Mutating a nanobody against a universal stress protein

A phenylalanine on a β-strand marks this site on the target, a universal stress protein from Nitrososphaerota, with a loop and helices around it. Every structure and outcome here comes from computer prediction, and binding was never measured.

Target sequence: MLIKFSLVITLIYFLSINYRYYIMEKIKTILVPMDGSKNSFKALTKAIFLAKKCNSSITALFVLHTAFDNPNMIYIPQTQNELKKVEKFLATAKTQVTKNSIKFKKEIVFGHEAKEIIDFAQKGKFDLIVIGARGRGTIKQMLLGSVSNTIVHSSQVPVLVIK

Starting nanobody: EVQLVESGGGLVQPGGSLRLSCTASGMIGKIFAMGWYRQAPGNQRELAATILSLGSTKYADSVKGRFTISRDKNTVYLQMNSLKPEDTAVYYCHLLTLSESFDLLNYWGQGTQVTVSS

Predicted structure:
């Protein structure tokens, strides 16, 4: 009687431990699209919380959206100034992530924001996208900004939206 | 120190095909885009086709359905089919990179002539 009951307790603990490993194994890579706004840093904070629980790595992604059908637009100093601001906020993101002993990568791509985020997540085989509900220039009365809305509707990778 | 070596231009009859290639060599940073711009005499340089680092493509409306851009590592290709006299131009390879110091850098090839004529 006591040996059989002890074996059942041992099996319950074993199953519980294996279930936790299975959940941790499902979310290994988290993508956080960022634009430097407060909302993008709120998303990063939640991604850090999840990464600690799931033993995940975090990749911060910035999409440089510049018109590329005009070669002169690429030389414009405003584009260079934007990249310097991006460097600064990605350095802040790195500090916050690595302060929590989480592996961090930064990535910068060129193109249309929602499309490039969806493509990057799928091709990189990311397990989760964590994104702010709104970005820069989004009206406060909107539930979702245009980028977040498109990602929610079109992504094959699971999306967590942070309000 | 970045060099772009272009090949594949020439003379072709209307309806014909050409394939351009361009290889980037040297101290190349992170590639954002590779592509082709073209310039006919008396005109400004315009986009023909570009391919982004993740494979997204953009084409000028005048070449959609006839031109196909592709990239393999540091080499970009432009397959040009159903060529028209209006496609006659010097085609310039274009490389857009991001340096480790976050500088956006443009590189241009010397250009290769494409002539579509009877």
């Amino acid at each position: 009687m006591l040996i059989k009951f002890s074996l059942v307790i041992t099996l319950i603990y074993f199953l519980s431990i294996n279930y936790r490993y299975y959940i941790m194994e499902k979310i290994k890579t988290i993508l956080v699209p960022m634009d430097g706004s407060k909302n993008s840093f709120k998303a990063l904070t939640k991604a850090i919380f999840l990464a600690k629980k799931c033993n995940s790595s975090i990749t911060a992604l910035f999409v440089l959206h510049t018109a590329f059908d005009n070669p002169n637009m690429i030389y414009i100093p405003q584009t260079q100034n934007e990249l310097k601001k991006v460097e600064k906020f990605l350095a802040t993101a790195k500090t916050q992530v690595t302060k929590n002993s989480i592996k961090f990568k930064k990535e910068i791509v060129f193109g249309h924001e929602a499309k490039e985020i969806i493509d990057f997540a799928q091709k990189g085989k990311f397990d989760l996208i964590v994104i702010g509900a709104r970005g820069r220039g989004t009206i406060k009365q909107m539930l979702l900004g245009s980028v977040s809305n498109t990602i929610v509707h079109s992504s094959q990778v699971p999306v967590l939206v942070i309000k | 120190e970045v060099q772009l070596v272009e090949s594949g231009g020439g003379l072709v009859q209307p309806g014909g095909s050409l394939r351009l290639s361009c290889t980037a060599s040297g101290m190349i940073g992170k590639i954002f885009a590779m592509g082709w711009y073209r310039q006919a005499p008396g005109n400004q340089r315009e986009l023909a086709a570009t391919i982004l680092s993740l494979g997204s493509t953009k084409y000028a409306d005048s070449v959609k359905g006839r031109f196909t851009i592709s990239r393999d590592k540091n080499t970009v290709y432009l397959q040009m089919n159903s060529l028209k006299p209006e496609d006659t131009a010097v085609y310039y390879c274009h490389l857009l990179t991001l340096s480790e110091s976050f500088d956006l850098l443009n590189y241009w090839g010397q250009g290769t002539q494409v002539t579509v004529s009877s």

Residues are numbered sequentially along each chain, not by an antibody scheme. Mutations are always in the nanobody, and each candidate is built on and compared with the current lead, initially the starting design.

1. What do p.Thr50Ser and p.Gly55Met do in CDR2, where Thr50 grazes target Phe68 and Gly55 grazes target Lys123? Result: The pair is predicted to bind worse and is dropped. Ser50 has no lasting contact, while Met55 still only brushes Lys123. The methionine seems to add bulk without useful packing, though either mutation could be responsible.

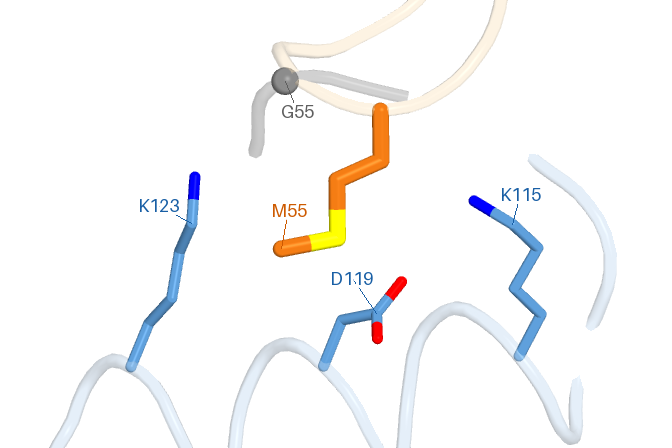
The p.Gly55Met site, with the old residue in gray, the new in orange, and target Lys115, Asp119 and Lys123 in blue. These views use one predicted model apiece and draw its polar contacts as dashes; the description keeps to bonds found in a majority of the models.

2. How does p.Leu104Arg fare, given that this CDR3 leucine lies against target Ile74 and Leu83 and hydrogen-bonds through its backbone to Gln80? Result: It is expected to hurt greatly, so leucine stays. The candidate cannot be placed reliably on the target. A charged group probably suits these two hydrophobic neighbours poorly.

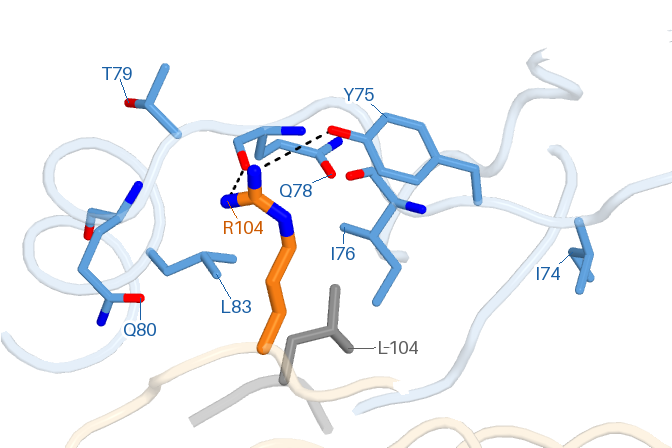
Mutation p.Leu104Arg near target Ile74, Gln80 and Leu83.

3. What follows from p.Phe32Tyr and p.Lys58Arg, when Phe32 in CDR1 rests on target Ile108 and Phe110, and Lys58 in CDR2 on target Phe68? Result: This candidate is predicted to bind worse and is set aside. Tyr32 keeps both partners, adds target Val109 and hydrogen-bonds to the Ile108 backbone, while Arg58 leaves Phe68 and just reaches target His112. The lost packing may outweigh the added bond.

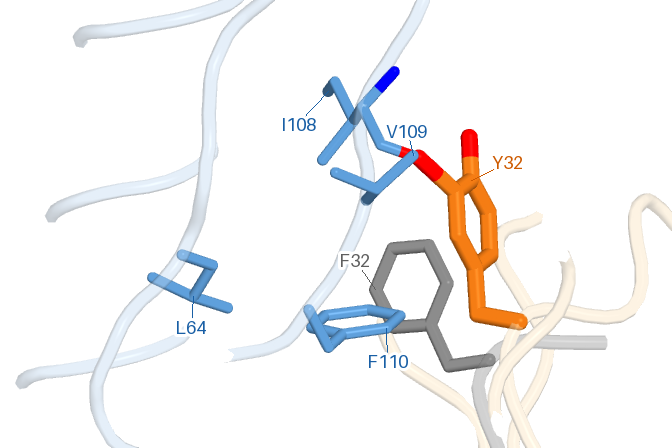
Mutation p.Phe32Tyr beside target Ile108, Val109 and Phe110.

4. Lys30 in CDR1 forms a salt bridge with target Glu107 and a hydrogen bond to the Ile108 backbone, and Ser56 in CDR2 hydrogen-bonds to target Glu116. What about p.Lys30Asn with p.Ser56Asn? Result: Together they are expected to hurt, and neither is kept. Asn56 preserves its bond, but Asn30 merely skims Ile108, making the lost charge pair a plausible cause.

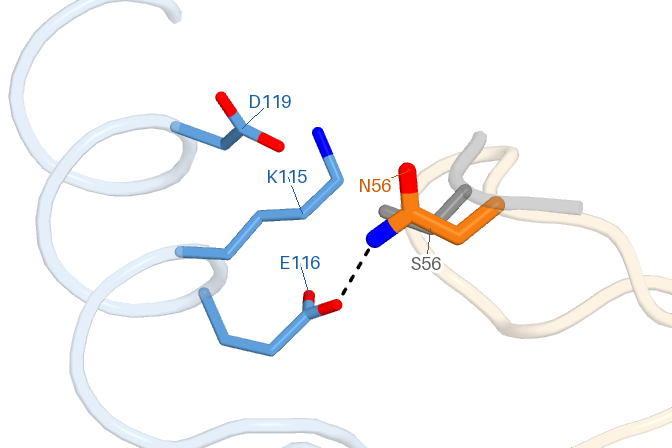
Mutation p.Ser56Asn with target Lys115, Glu116 and Asp119.

5. What happens with p.Lys58Tyr and p.Phe102Asp, where Lys58 meets target Phe68 and Phe102 in CDR3 covers target Glu87, Lys106 and Ile108? Result: The candidate is predicted to bind far worse and is discarded. No dependable arrangement emerges. Aspartate removes a broad ring and could repel Glu87, although the tyrosine may contribute.

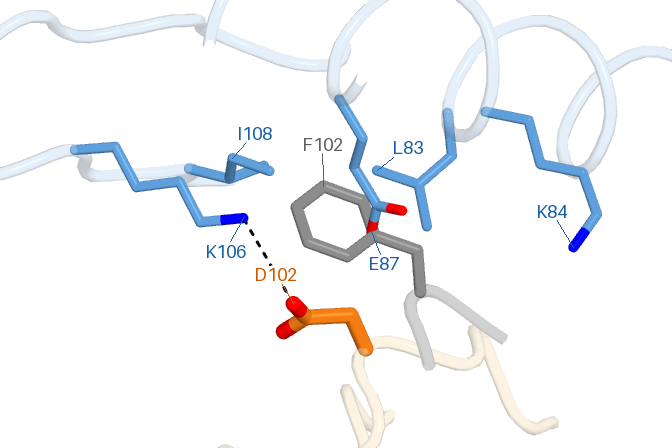
Mutation p.Phe102Asp among target Glu87, Lys106 and Ile108.

6. Ser101 in CDR3 makes a backbone hydrogen bond to target Lys84, and Leu104 contacts target Ile74, Gln80 and Leu83. How do p.Ser101Glu and p.Leu104Asp perform? Result: They are expected to hurt severely, leaving the lead unchanged. The new contacts are uncertain, but as with arginine, charge at position 104 probably clashes with its nonpolar surroundings.

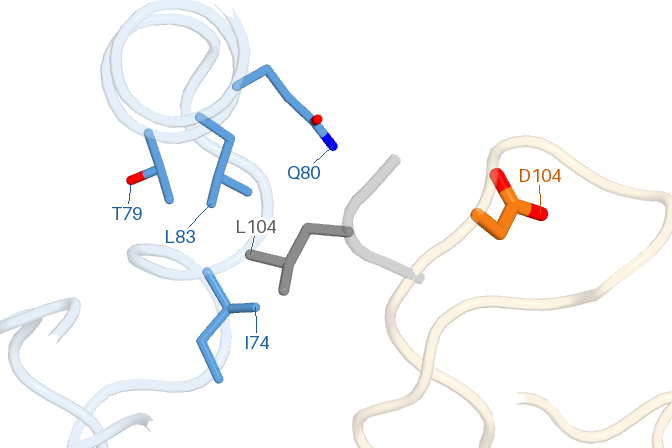
Mutation p.Leu104Asp, overlaid on the earlier design's pose, with target Ile74, Gln80 and Leu83.

7. What if p.Leu54Phe accompanies p.Leu104Thr? Leu54 in CDR2 touches target Phe120 and bonds through its backbone to Lys123, while Leu104 sits against target Ile74 and Leu83. Result: Predicted binding is worse, so both leucines remain. The complex is too uncertain to read. Threonine may be too short and polar, or phenylalanine too bulky.

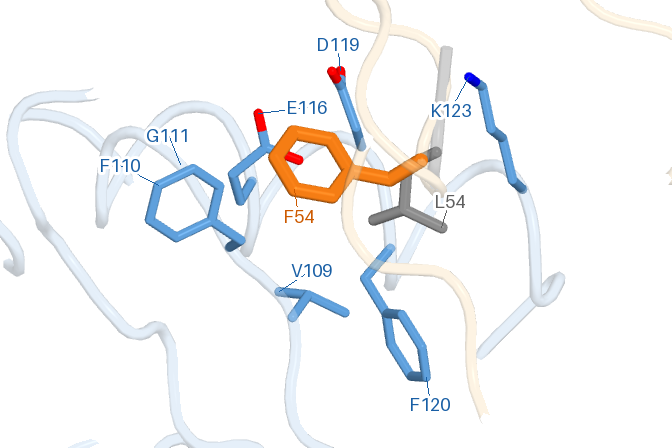
Mutation p.Leu54Phe, overlaid on the earlier design's pose, with target Glu116, Phe120 and Lys123.

8. What does p.Phe102Asn do alone, replacing the ring that lies across target Glu87, Lys106 and Ile108? Result: It is expected to hurt and is not adopted. Its placement is unreliable. Since a neutral replacement also loses ground, the ring's nonpolar surface probably matters, whatever aspartate's charge did earlier.

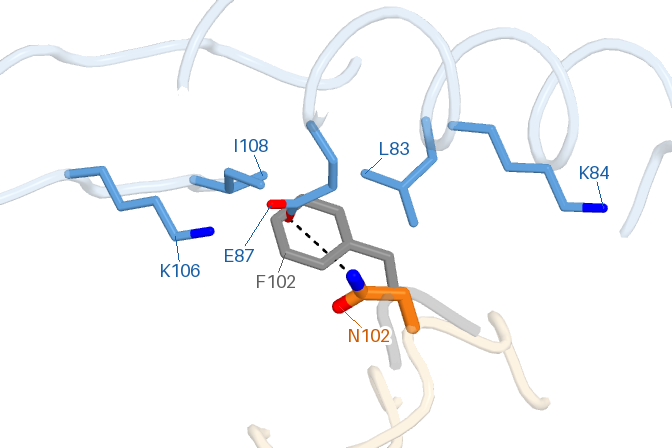
Mutation p.Phe102Asn near target Glu87, Lys106 and Ile108.

9. Leu52 in CDR2 nestles against target Phe68 and Phe110. What is the effect of p.Leu52Tyr? Result: The nanobody is predicted to bind worse, and the lead stands. No trustworthy contacts can be assigned, but a large ring with a hydroxyl may fit these phenylalanines less well than leucine does.

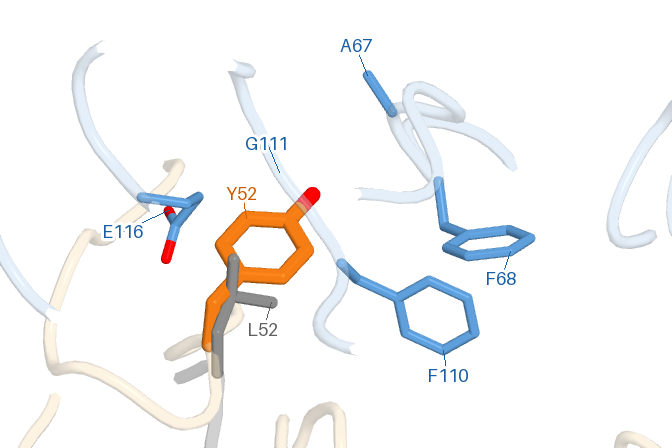
Mutation p.Leu52Tyr beside target Phe68 and Phe110.

10. How about p.Leu52Phe, at that same contact, with p.Ser53Pro, at a neighbour that has no steady partner? Result: This pair is expected to hurt and is left behind. Phe52 retains both target rings and adds Met73, Pro53 stays unengaged, and binder Phe102 gains target Val86. However, binder Ser56 loses its bond to target Glu116 and binder Leu96 loses target Phe110. Extra bulk or a stiffer loop may displace these neighbours.

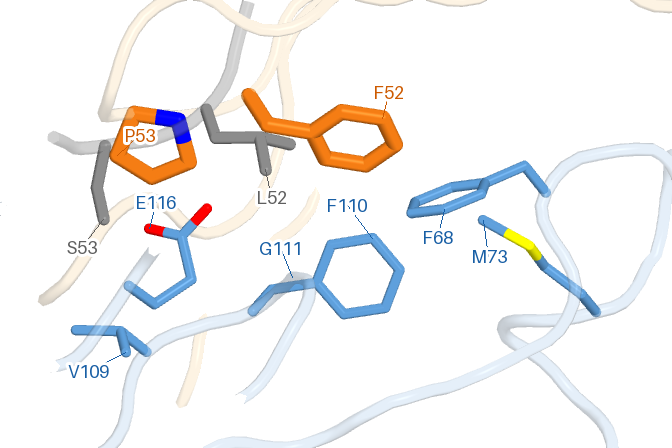
Mutations p.Leu52Phe and p.Ser53Pro with target Phe68, Met73, Phe110 and Glu116.

11. What comes of p.Phe32Leu and p.Leu98Val, where Phe32 contacts target Ile108 and Phe110, and Leu98 in CDR3 contacts target Leu83 and Ile108? Result: The candidate is predicted to bind better and becomes the current lead. Leu32 meets target Ile108 and Val109, while Val98 only grazes Leu83. Binder Phe102 gains target Leu83, and binder Leu104 gains target Thr79. Smaller side chains may let CDR3 settle differently, though neither mutation can be credited alone.

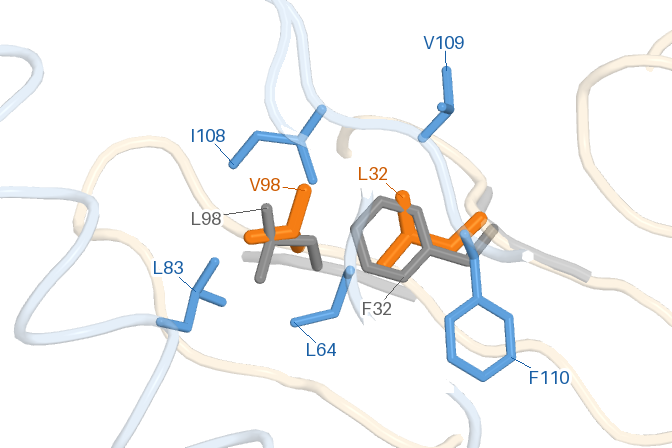
Mutations p.Phe32Leu and p.Leu98Val with target Leu83, Ile108, Val109 and Phe110.

12. Leu96 in CDR3 now leans on target Phe110. What does p.Leu96Trp change? Result: It is expected to help and is carried forward. Trp96 spans target Pro71, Met73, Ile74 and Phe110 and hydrogen-bonds to the Phe68 backbone. Binder Ala33 and Tyr37 gain target Phe110 and Pro71 respectively, and binder Leu104 trades target Thr79 for Ile74. The indole probably fills space between loop and strand, with its NH serving as an anchor.

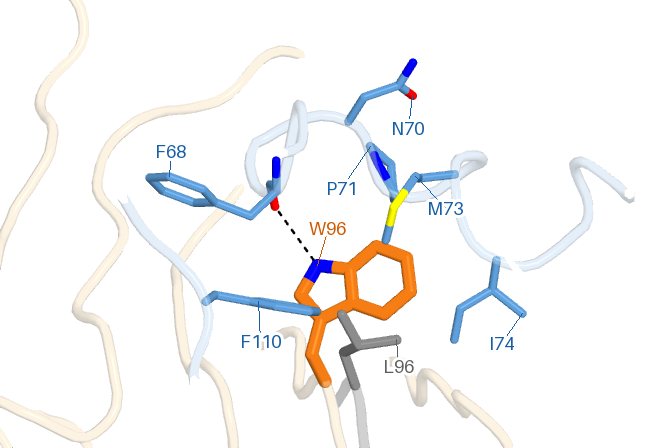
Mutation p.Leu96Trp among target Phe68, Pro71, Met73, Ile74 and Phe110.

13. What do p.Gly29Ser in CDR1 and p.Asp103Asn in CDR3 do, when neither old residue holds a contact in the current lead? Result: The pair is predicted to bind better and joins the lead. Neither new residue engages the target steadily, although binder Asn106 gains a hydrogen bond to the backbone of target Pro71. Contacts at the mutated positions do not explain the gain.

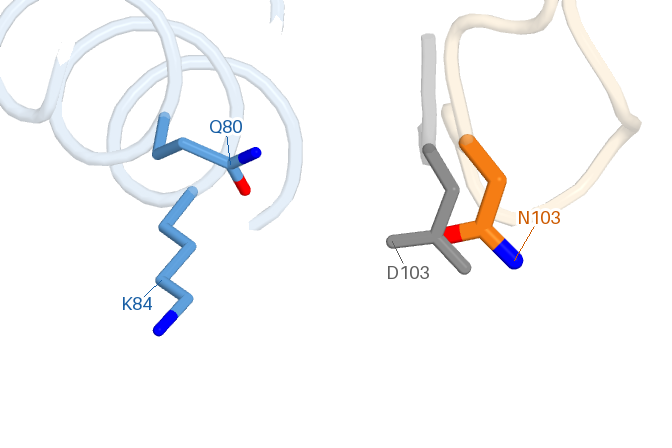
Mutation p.Asp103Asn with target Gln80 and Lys84.

14. Leu54 now lies along target Glu116, Asp119 and Phe120, and Leu104 against target Ile74, Leu83 and Phe110. How do p.Leu54Val and p.Leu104Tyr fare? Result: They are expected to hurt badly and are rejected. With no reliable placement, the cause is unclear: tyrosine may crowd its hydrophobic niche, and valine may lack reach.

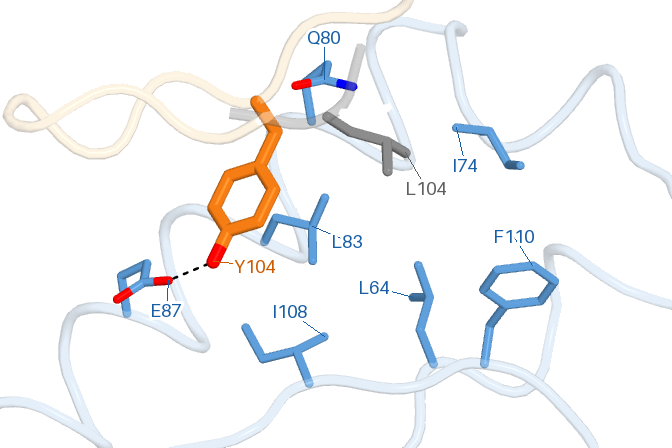
Mutation p.Leu104Tyr near target Ile74, Leu83 and Phe110.

15. What about p.Thr50Ser with p.Leu52Asp, when both old residues press on target Phe68 and Leu52 also meets target Phe110? Result: Predicted binding is far worse, and the lead is retained. The modelled contacts are not dependable. Burying a carboxylate against two aromatic rings is probably costly, and serine also gives up threonine's methyl group.

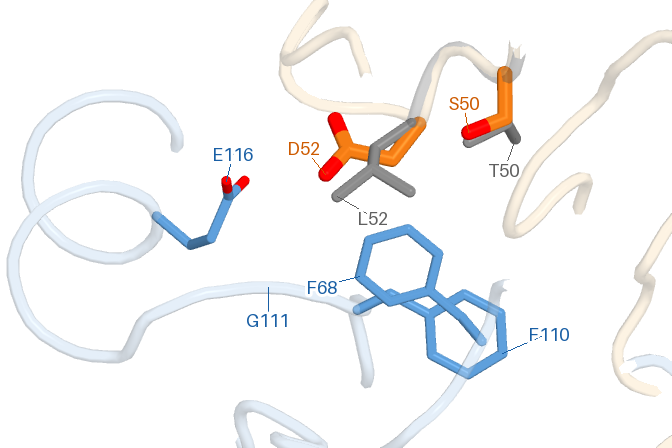
Mutations p.Leu52Asp and p.Thr50Ser, overlaid on the earlier design's pose, with target Phe68 and Phe110.

16. What does p.Leu54Gly do to the contact with target Glu116, Asp119 and Phe120? Result: It is expected to hurt, so Leu54 is kept. Gly54 scarcely reaches Glu116, which suggests that leucine's packing on this helix is useful.

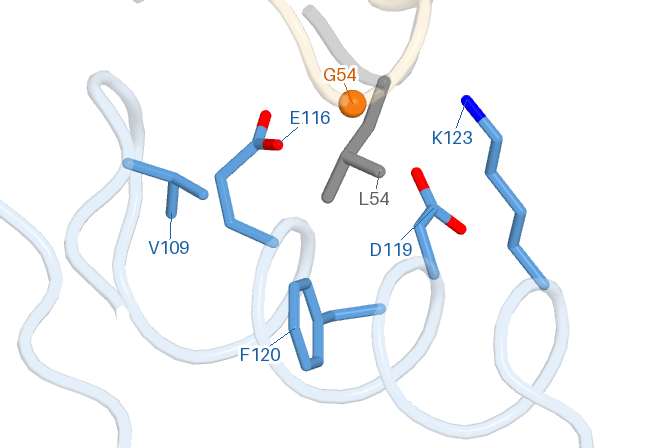
Mutation p.Leu54Gly beside target Glu116, Asp119 and Phe120.

The best design is candidate 13, which carries p.Gly29Ser, p.Phe32Leu, p.Leu96Trp, p.Leu98Val and p.Asp103Asn. It is predicted to bind far better than the start, and its interface is modelled with confidence.

Final nanobody: EVQLVESGGGLVQPGGSLRLSCTASGMISKILAMGWYRQAPGNQRELAATILSLGSTKYADSVKGRFTISRDKNTVYLQMNSLKPEDTAVYYCHLWTVSESFNLLNYWGQGTQVTVSS

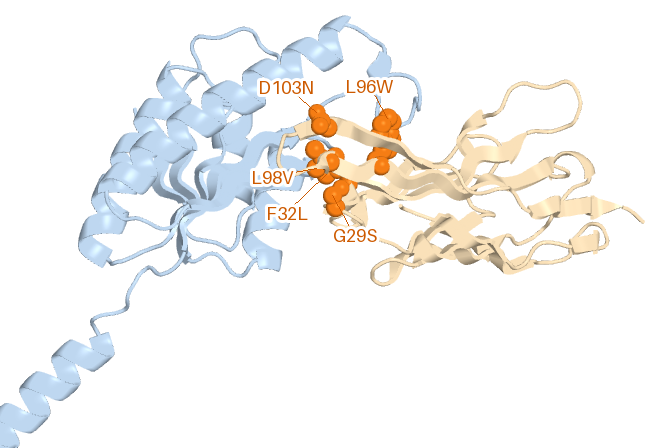
The final complex, with the target pale blue, the nanobody pale orange and side chains that differ from the start as orange spheres.

What does this target want from a binder? The predictions favor a closely fitted hydrophobic core around target Phe68 and Phe110. On the nanobody, that means tryptophan at 96 to bridge loop and strand, leucine at 52 against both rings, and leucine at 104 beside target Ile74 and Leu83. Binder Phe102 and Leu54 supply nonpolar surface to the flanking helices, while the smaller Leu32 and Val98 are favored as a pair near target Ile108. Among the polar contacts, the final model pairs binder Lys30 with target Glu107, Lys58 with target Asp69, and Ser56 with target Glu116.

The predictions argue most strongly against charge at binder position 104 and, from paired mutations only, at 52 and 102. They also disfavor aromatic rings at 52, giving up the ring at 102, and removing the side chain at 54.